# Substitutions in a minibinder against archaeal ribosomal protein uL24

The target is the archaeal large ribosomal subunit protein uL24.

Target sequence: MVRVRSSHPRKQRKFLYNMPKHLARHTFTVRLDPEKYGDLPVKRVVVRKGDTVKIIRGGLKGHEGKVLKVSLKKRRLTVEGATLQKPDGKLVARWIHPSNVVITKLDLSDPLRKEKFKMLKEEGE

Starting minibinder sequence: SEHERRMAEDIQLIKVPMRLLRTAIRRLQAVLAAEGEMDPDDHRGAIAFYRGLIGYIIGDIEAATDILETTAREYIEELRRKNQ

Here is the predicted structure of the unmutated complex.
């Protein structure tokens, strides 16, 4: 016999949850530089490739560059120009813990992110 | 304590985007109500944009929840050590 499931709860939950949920559970946050973003109502944001960060601890303290990779598995990121020289002379990227960096410039080329941060700024007013 | 301060920050990571979610939903509702008052291609694009924005904000909430859960587990573990 016919089984019509146009409003089946499992289908609705799958549709509502599929797009951003799976990606969002594997992202991590980085502190915003309070000098640059102290006016926002949050102090941490989900970091993206292309954000400019400054290293605040360790041997590369003071180095500023764009985030090149974000590894959810390692829960670490790489920064433009932040490398190690291996004994064989090759350069490899340093995997940096997010607690050791702050975001100094957000990459707002994604219009959804741009609108979200515009809304965040309005919320803080 | 350090963990209590971190949990307060983590809660803000949840509370603020929850309010943004409400605003984004209201904006989508306004776009839906404006059918016939704008170019159909612009209307379709606006719907898709706000649906995407809502999903993005939901993703931020989910990430913040994971962080808060981690901070809370660390705090509970520290309290257990202090009680030994």
């Amino acid at each position: 016999m016919v089984r019509v499931r146009s409003s089946h709860p499992r289908k609705q939950r799958k549709f509502l949850y599929n797009m951003p949920k799976h990606l969002a559970r594997h992202t991590f946050t980085v502190r915003l530089d309070p000098e640059k973003y102290g006016d926002l109502p949050v102090k941490r944001v989900v970091v993206r490739k292309g954000d400019t960060v400054k290293i605040i601890r360790g041997g590369l303290k003071g180095h500023e560059g764009k985030v090149l990779k974000v590894s959810l598995k390692k829960r670490r990121l790489t920064v433009e120009g932040a490398t190690l020289q291996k004994p064989d002379g090759k350069l490899v990227a340093r995997w940096i813990h997010p607690s050791n960096v702050v975001i100094t410039k957000l990459d707002l080329s994604d219009p959804l992110r741009k609108e979200k941060f515009k809304m965040l700024k309005e919320e803080g007013e | 304590s350090e963990h209590e301060r971190r949990m307060a920050e983590d809660i803000q990571l949840i509370k603020v985007p929850m309010r943004l979610l409400r605003t984004a939903i209201r904006r989508l509702q306004a776009v839906l109500a404006a059918e016939g008052e704008m170019d159909p291609d612009d209307h379709r694009g606006a719907i898709a944009f706000y649906r995407g924005l809502i999903g993005y904000i939901i993703g931020d909430i989910e990430a913040a929840t994971d962080i808060l859960e981690t901070t809370a587990r660390e705090y509970i573990e520290e309290l257990r050590r202090k009680n030994q």

All structures here are predicted, and each substitution's effect comes from comparing modelled interfaces rather than from measurement.

## R6K and E9H

In the binder's first helix, R6 lies near the like-charged target R44, and E9 grazes target K43. Substituting both is predicted to be deleterious. The variant has no reliable pose, so its contacts offer no explanation, and neither substitution can be singled out. The starting design remains the current lead.

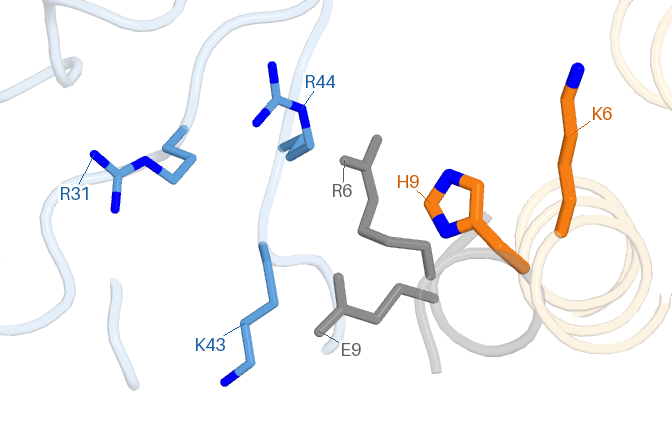
Binder substitutions R6K and E9H near target R31, K43 and R44, with old side chains gray, new ones orange and target residues blue. Throughout, dashed lines are the polar contacts of just the one model drawn; the text goes by what most predictions agree on, which may be fewer bonds.

## Q12L and A63Q

Q12, in the first helix, brushes target P41, while A63, in the second, brushes target A24. The pair is predicted to be neutral and is not kept. L12 lightly touches target P41 and V42, and Q63 packs against target T27 and hydrogen-bonds to it, including to its backbone. These added contacts bring no net gain.

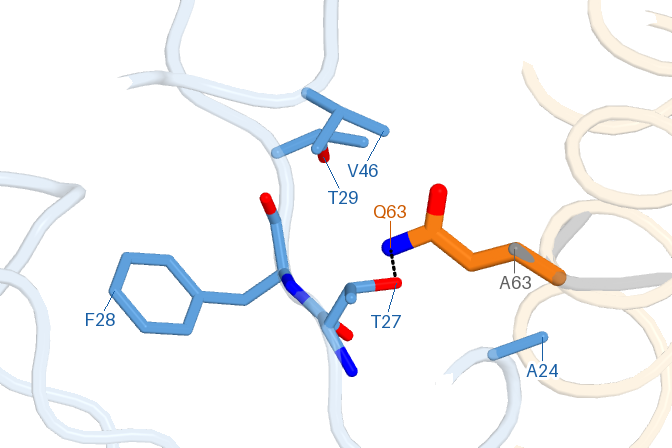
Binder A63Q with target A24, T27, F28, T29 and V46.

## A63T

This variant changes only A63, the light contact with target A24. The substitution is predicted to be beneficial, and the variant becomes the current lead. T63 still grazes A24 and now reaches target V46. A compact, branched side chain may fill this space better than alanine, though such light contacts explain little.

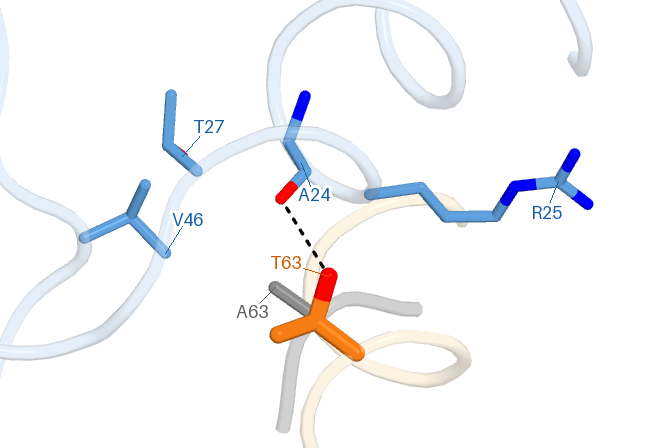
Binder A63T with target A24, R25, T27 and V46.

## R51D and E62Y

Neither R51 nor E62, both in the second helix, holds a steady contact with the target. Together the substitutions are predicted to be strongly deleterious, and both are dropped. No dependable pose emerges. A charge reversal and a new aromatic ring could disturb the binder or its approach to the target, but the cause is unresolved.

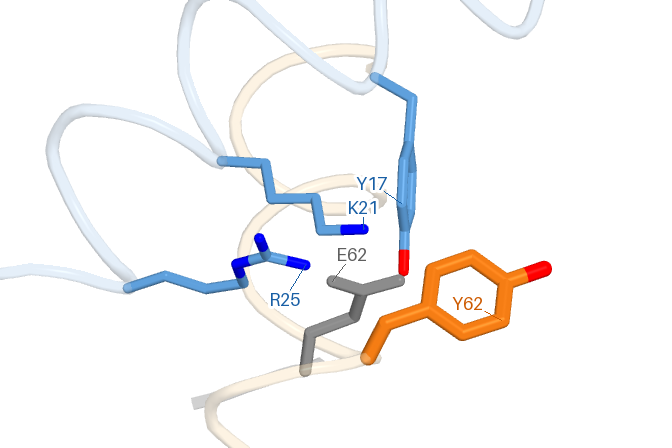
Binder E62Y, overlaid on the earlier pose, with target Y17, K21 and R25.

## D10L

D10 sits in the first helix without a consistent target partner. A leucine here is predicted to be neutral, so the current lead keeps aspartate. L10 finds no partner either, which probably explains why the added hydrophobic surface earns nothing.

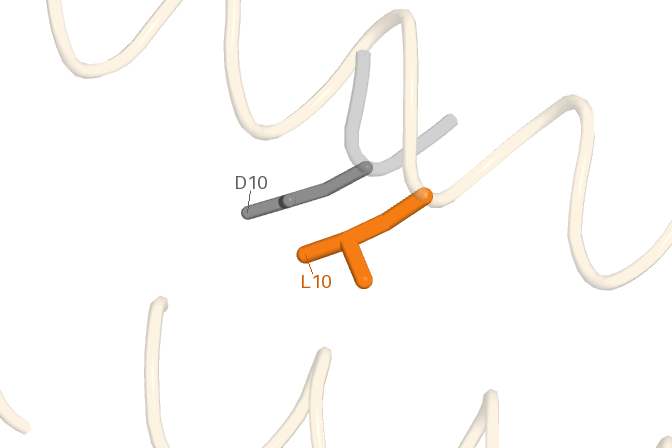
Binder D10L, with no target residue close enough to be drawn.

## T23Q and I67D

T23, in the first helix, packs against target M119, and I67, in the second, just reaches target T29. The prediction for this pair is beneficial, and both enter the current lead.

Q23 preserves the M119 contact, while D67 hydrogen-bonds to T29, whose hydroxyl plausibly suits a carboxylate better than a hydrocarbon. The pose also shifts: binder L13 gains packing on target V42, binder T63 packs on target H26, and binder R6 lies close to target R44. The gain cannot be assigned to either substitution alone.

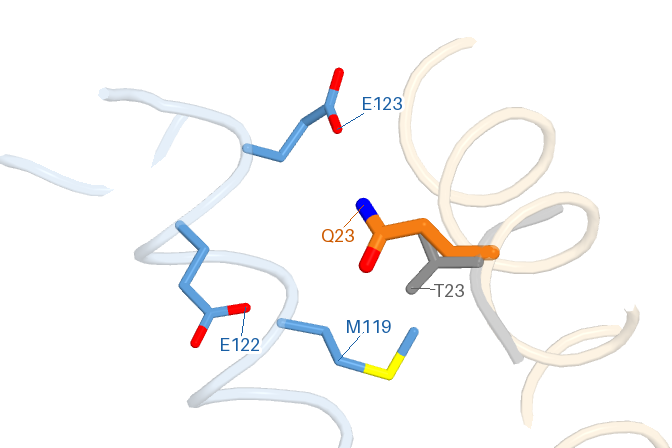
Binder T23Q with target M119, E122 and E123.

## L20E and R27K

Both positions in the first helix face the target's C-terminal helix. L20 packs on target M119, L120 and E123, while R27 forms salt bridges with target E115 and E122 and rests against M119. This variant is predicted to be strongly deleterious and is set aside. Its pose is uncertain. L20E is the likelier cause, since it would put a charge against hydrophobic side chains and beside another glutamate, but the pair does not isolate it.

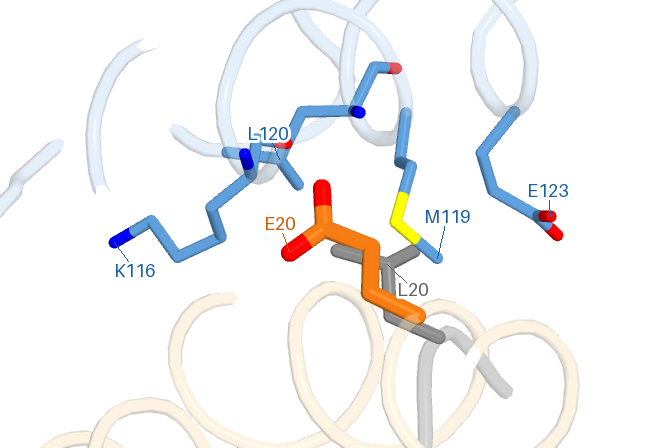
Binder L20E, overlaid on the earlier pose, with target K116, M119, L120 and E123.

## G36M and D41W

G36 lies in a binder loop and D41 in the second helix, and neither touches the target consistently. The combination is predicted to be highly deleterious, leaving the current lead unchanged. The model cannot place this variant confidently. Losing a flexible loop glycine or adding a bulky tryptophan might strain the binder, though no contact supports either idea.

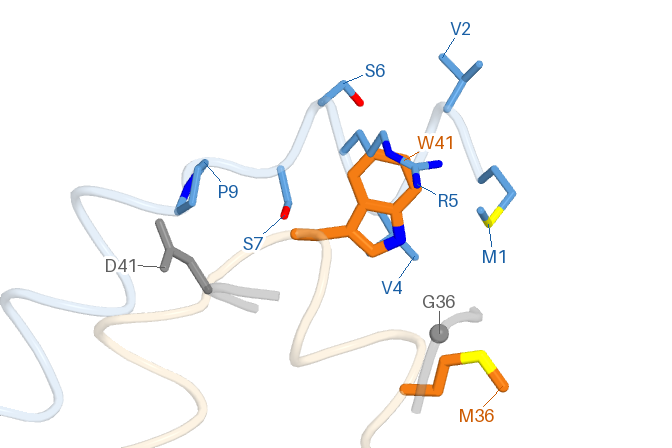
Binder D41W and G36M, overlaid on the earlier pose, with target M1, V2, V4, R5, S6, S7 and P9.

## E9Q and L20I

In the current lead, E9 forms salt bridges with target R31 and R44, and L20 packs on target M119, L120 and E123. These substitutions are predicted to be neutral overall and are not adopted. Q9 gives up the salt bridges but packs on target K43 and R44, while I20 keeps all three of leucine's partners. Position 20 seems to accept another aliphatic side chain, and the charge at position 9 may be dispensable.

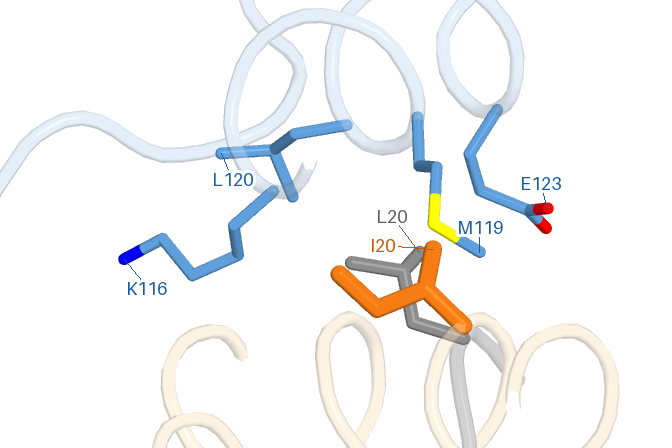
Binder L20I with target K116, M119, L120 and E123.

## D41E

Binder D41, which has no steady target contact, is lengthened by one methylene. The predicted effect is neutral, and aspartate stays. E41 also makes no lasting contact, as might be expected of a conservative change away from the interface. Binder T63 loses its packing on target H26 at no evident cost.

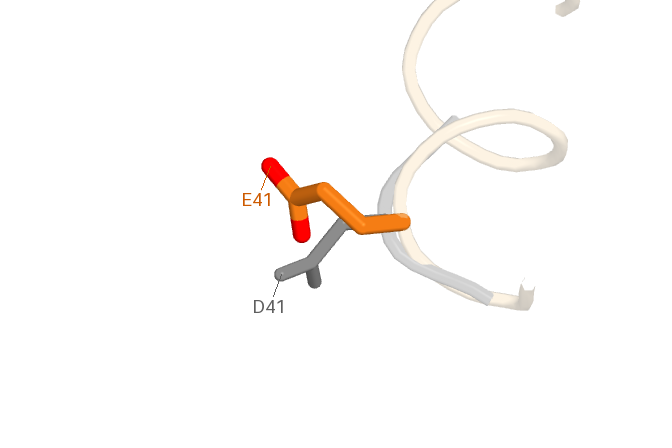
Binder D41E, with no target residue near enough to be shown.

## Q12R and M38F

Q12 lightly touches target P41 and V42, whereas M38, in a binder loop, has no regular target partner. Changing the two is predicted to be strongly deleterious, so neither is retained. R12 grazes target P41, V42 and K43, F38 gains no contact, and binder L20 loses its packing on target E123. Repulsion between R12 and K43 is possible, as is a loop disturbed by phenylalanine, but these modest contact changes do not account for so large a loss.

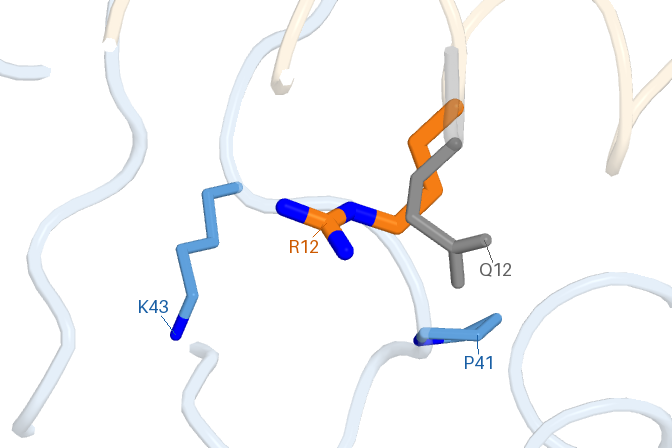
Binder Q12R with target P41 and K43.

## R6E

Binder R6 sits close to target R44, a like charge, and this variant reverses its sign. The reversal is predicted to be strongly deleterious and is discarded. No trustworthy pose results, so there is no sign of the salt bridge that simple charge matching would suggest. The contacts leave this unexplained, though one possibility is that glutamate is unfavorable among the nearby acidic residues of the binder's own helix.

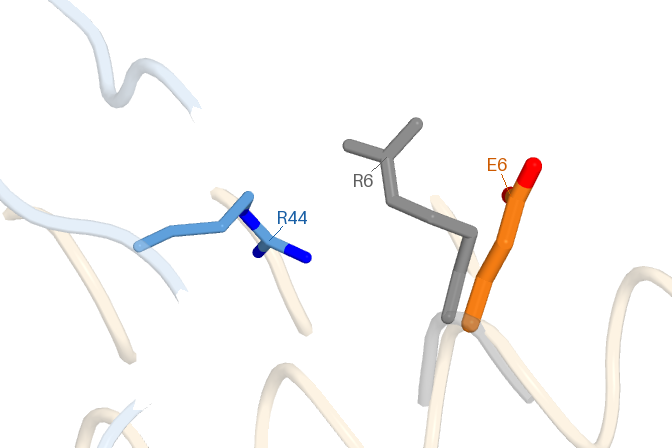
Binder R6E, overlaid on the earlier pose, with target R44.

## F49L and D60K

In the second helix, F49 packs on target P111, L112 and E115, and D60 forms a salt bridge with target K116. The outcome is predicted to be severely deleterious, and the current lead keeps both original residues. The variant lacks a reliable pose. Leucine would cover less of the patch than the aromatic ring, and lysine would face a like charge, so either substitution or both could be responsible.

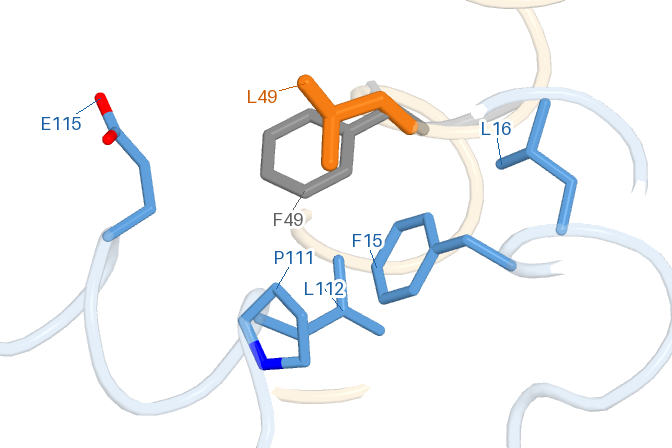
Binder F49L, overlaid on the earlier pose, with target F15, L16, P111, L112 and E115.

## P17D

P17 lies within the first helix and makes no steady target contact. Aspartate here is predicted to be strongly beneficial, and this variant takes over as the current lead.

D17 forms a salt bridge with target K116. It also restores the backbone NH that proline lacks, so the gain may reflect both a more regular helix and a new polar partner for K116. Elsewhere, binder E9 gains packing on target K43 and R44, and binder R6 approaches the like-charged target R75. Binder L13 no longer packs on target R44, nor binder R19 on target E123.

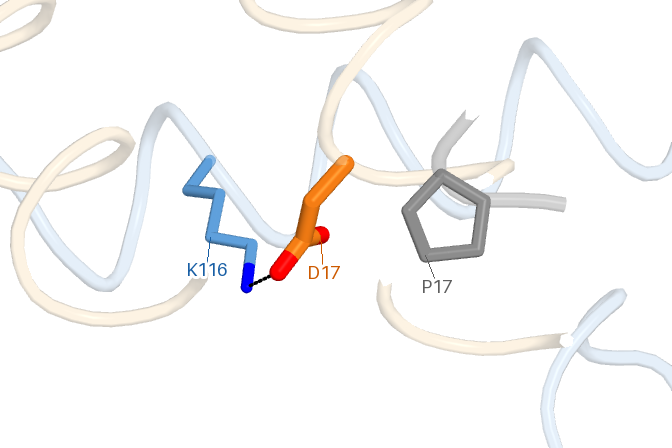
Binder P17D with target K116.

## R6I

R6 now packs on target R44 while lying near the positive charges of both R44 and target R75. Isoleucine is predicted to be neutral and is not carried forward. I6 keeps the packing on R44 without the like-charge pairing. This suggests that the apparent repulsion costs little, and that glutamate's poor result was not simply due to losing arginine.

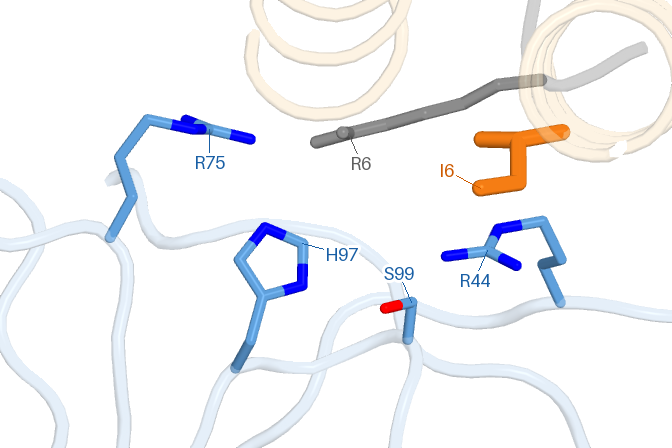
Binder R6I with target R44, R75, H97 and S99.

## D17H

This substitution replaces the binder aspartate that forms a salt bridge with target K116. Its effect is predicted to be neutral, so D17 stays. H17 hydrogen-bonds to K116 and packs on target L120. Binder L13 trades target V42 for R44, binder D67 adds contacts with target F28 and the T29 backbone, and binder L53 loses target E115. Position 17 apparently needs no negative charge: aspartate and histidine both engage K116, and both avoid proline's disruption of the helix.

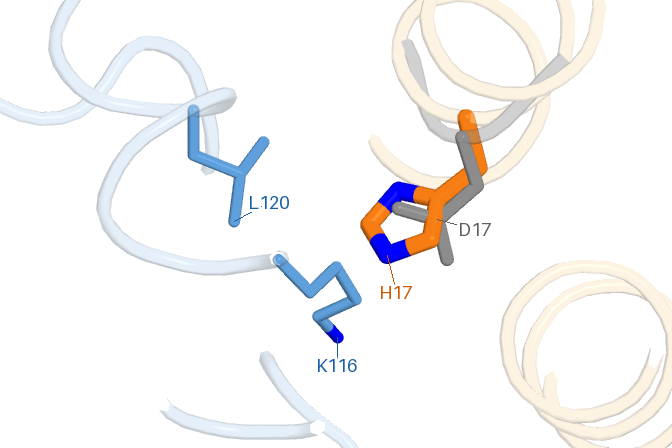
Binder D17H with target K116 and L120.

## R27K

R27 bridges target E115 and E122 and packs on target M119. On its own, the change to lysine is predicted to be neutral, and the current lead keeps arginine. K27 retains only the E115 salt bridge, which appears to suffice. This points to L20E as the main liability in the earlier pair, although that variant was built on a different lead.

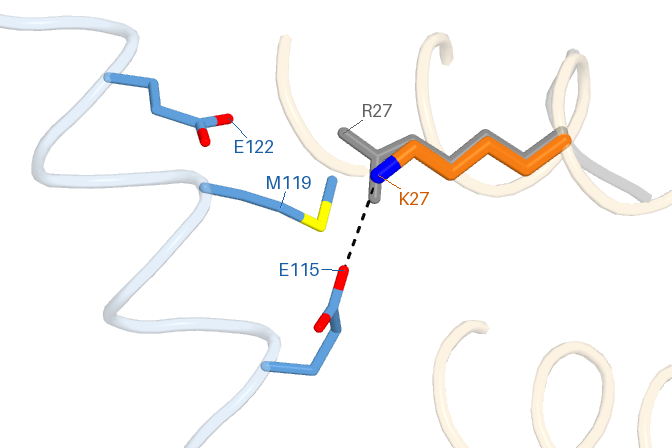
Binder R27K with target E115, M119 and E122.

## The final design and what uL24 favors

The best design overall carries P17D, T23Q, A63T and I67D. It is predicted to be a large improvement on the start, with a confidently modelled interface.

Final minibinder sequence: SEHERRMAEDIQLIKVDMRLLRQAIRRLQAVLAAEGEMDPDDHRGAIAFYRGLIGYIIGDIETATDDLETTAREYIEELRRKNQ

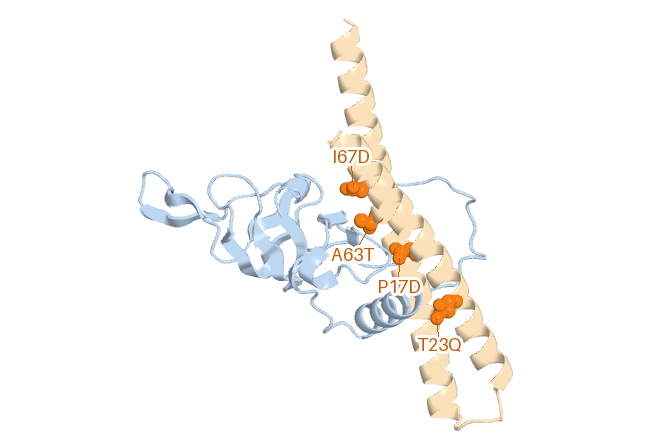
The whole final complex, with the target pale blue, the binder pale orange and side chains that differ from the start as orange spheres.

The predictions favor hydrophobic cover along the target's C-terminal helix. Binder position 20 suits leucine or isoleucine against target M119 and L120. Binder F49, L53 and Y56 cover the stretch from target P111 to K116, and binder L13 and V16 cover the neighboring patch around target V42. Of these five, only F49 is varied, and only in a pair, so their importance rests mainly on modelled contacts.

Polar partners surround this packing. Position 17 gives the clearest gain, favoring aspartate or histidine over proline beside target K116. Binder D60 pairs with target K116 and R48, and either arginine or lysine at position 27 serves target E115. Threonine is favored over alanine at position 63, near target V46. Binder D67, which meets target T29 and R75, is supported only together with Q23, which rests on target M119.

The predictions argue against glutamate at position 6, probably against an acid at position 20, and against combining F49L with D60K. Positions without steady contacts also deserve caution: G36M with D41W and R51D with E62Y both fare very poorly. In the final complex, binder R51 reaches target N18 and P20, and binder D10 reaches target T29 and R44, so a residue that looks idle in one pose may join the interface in another.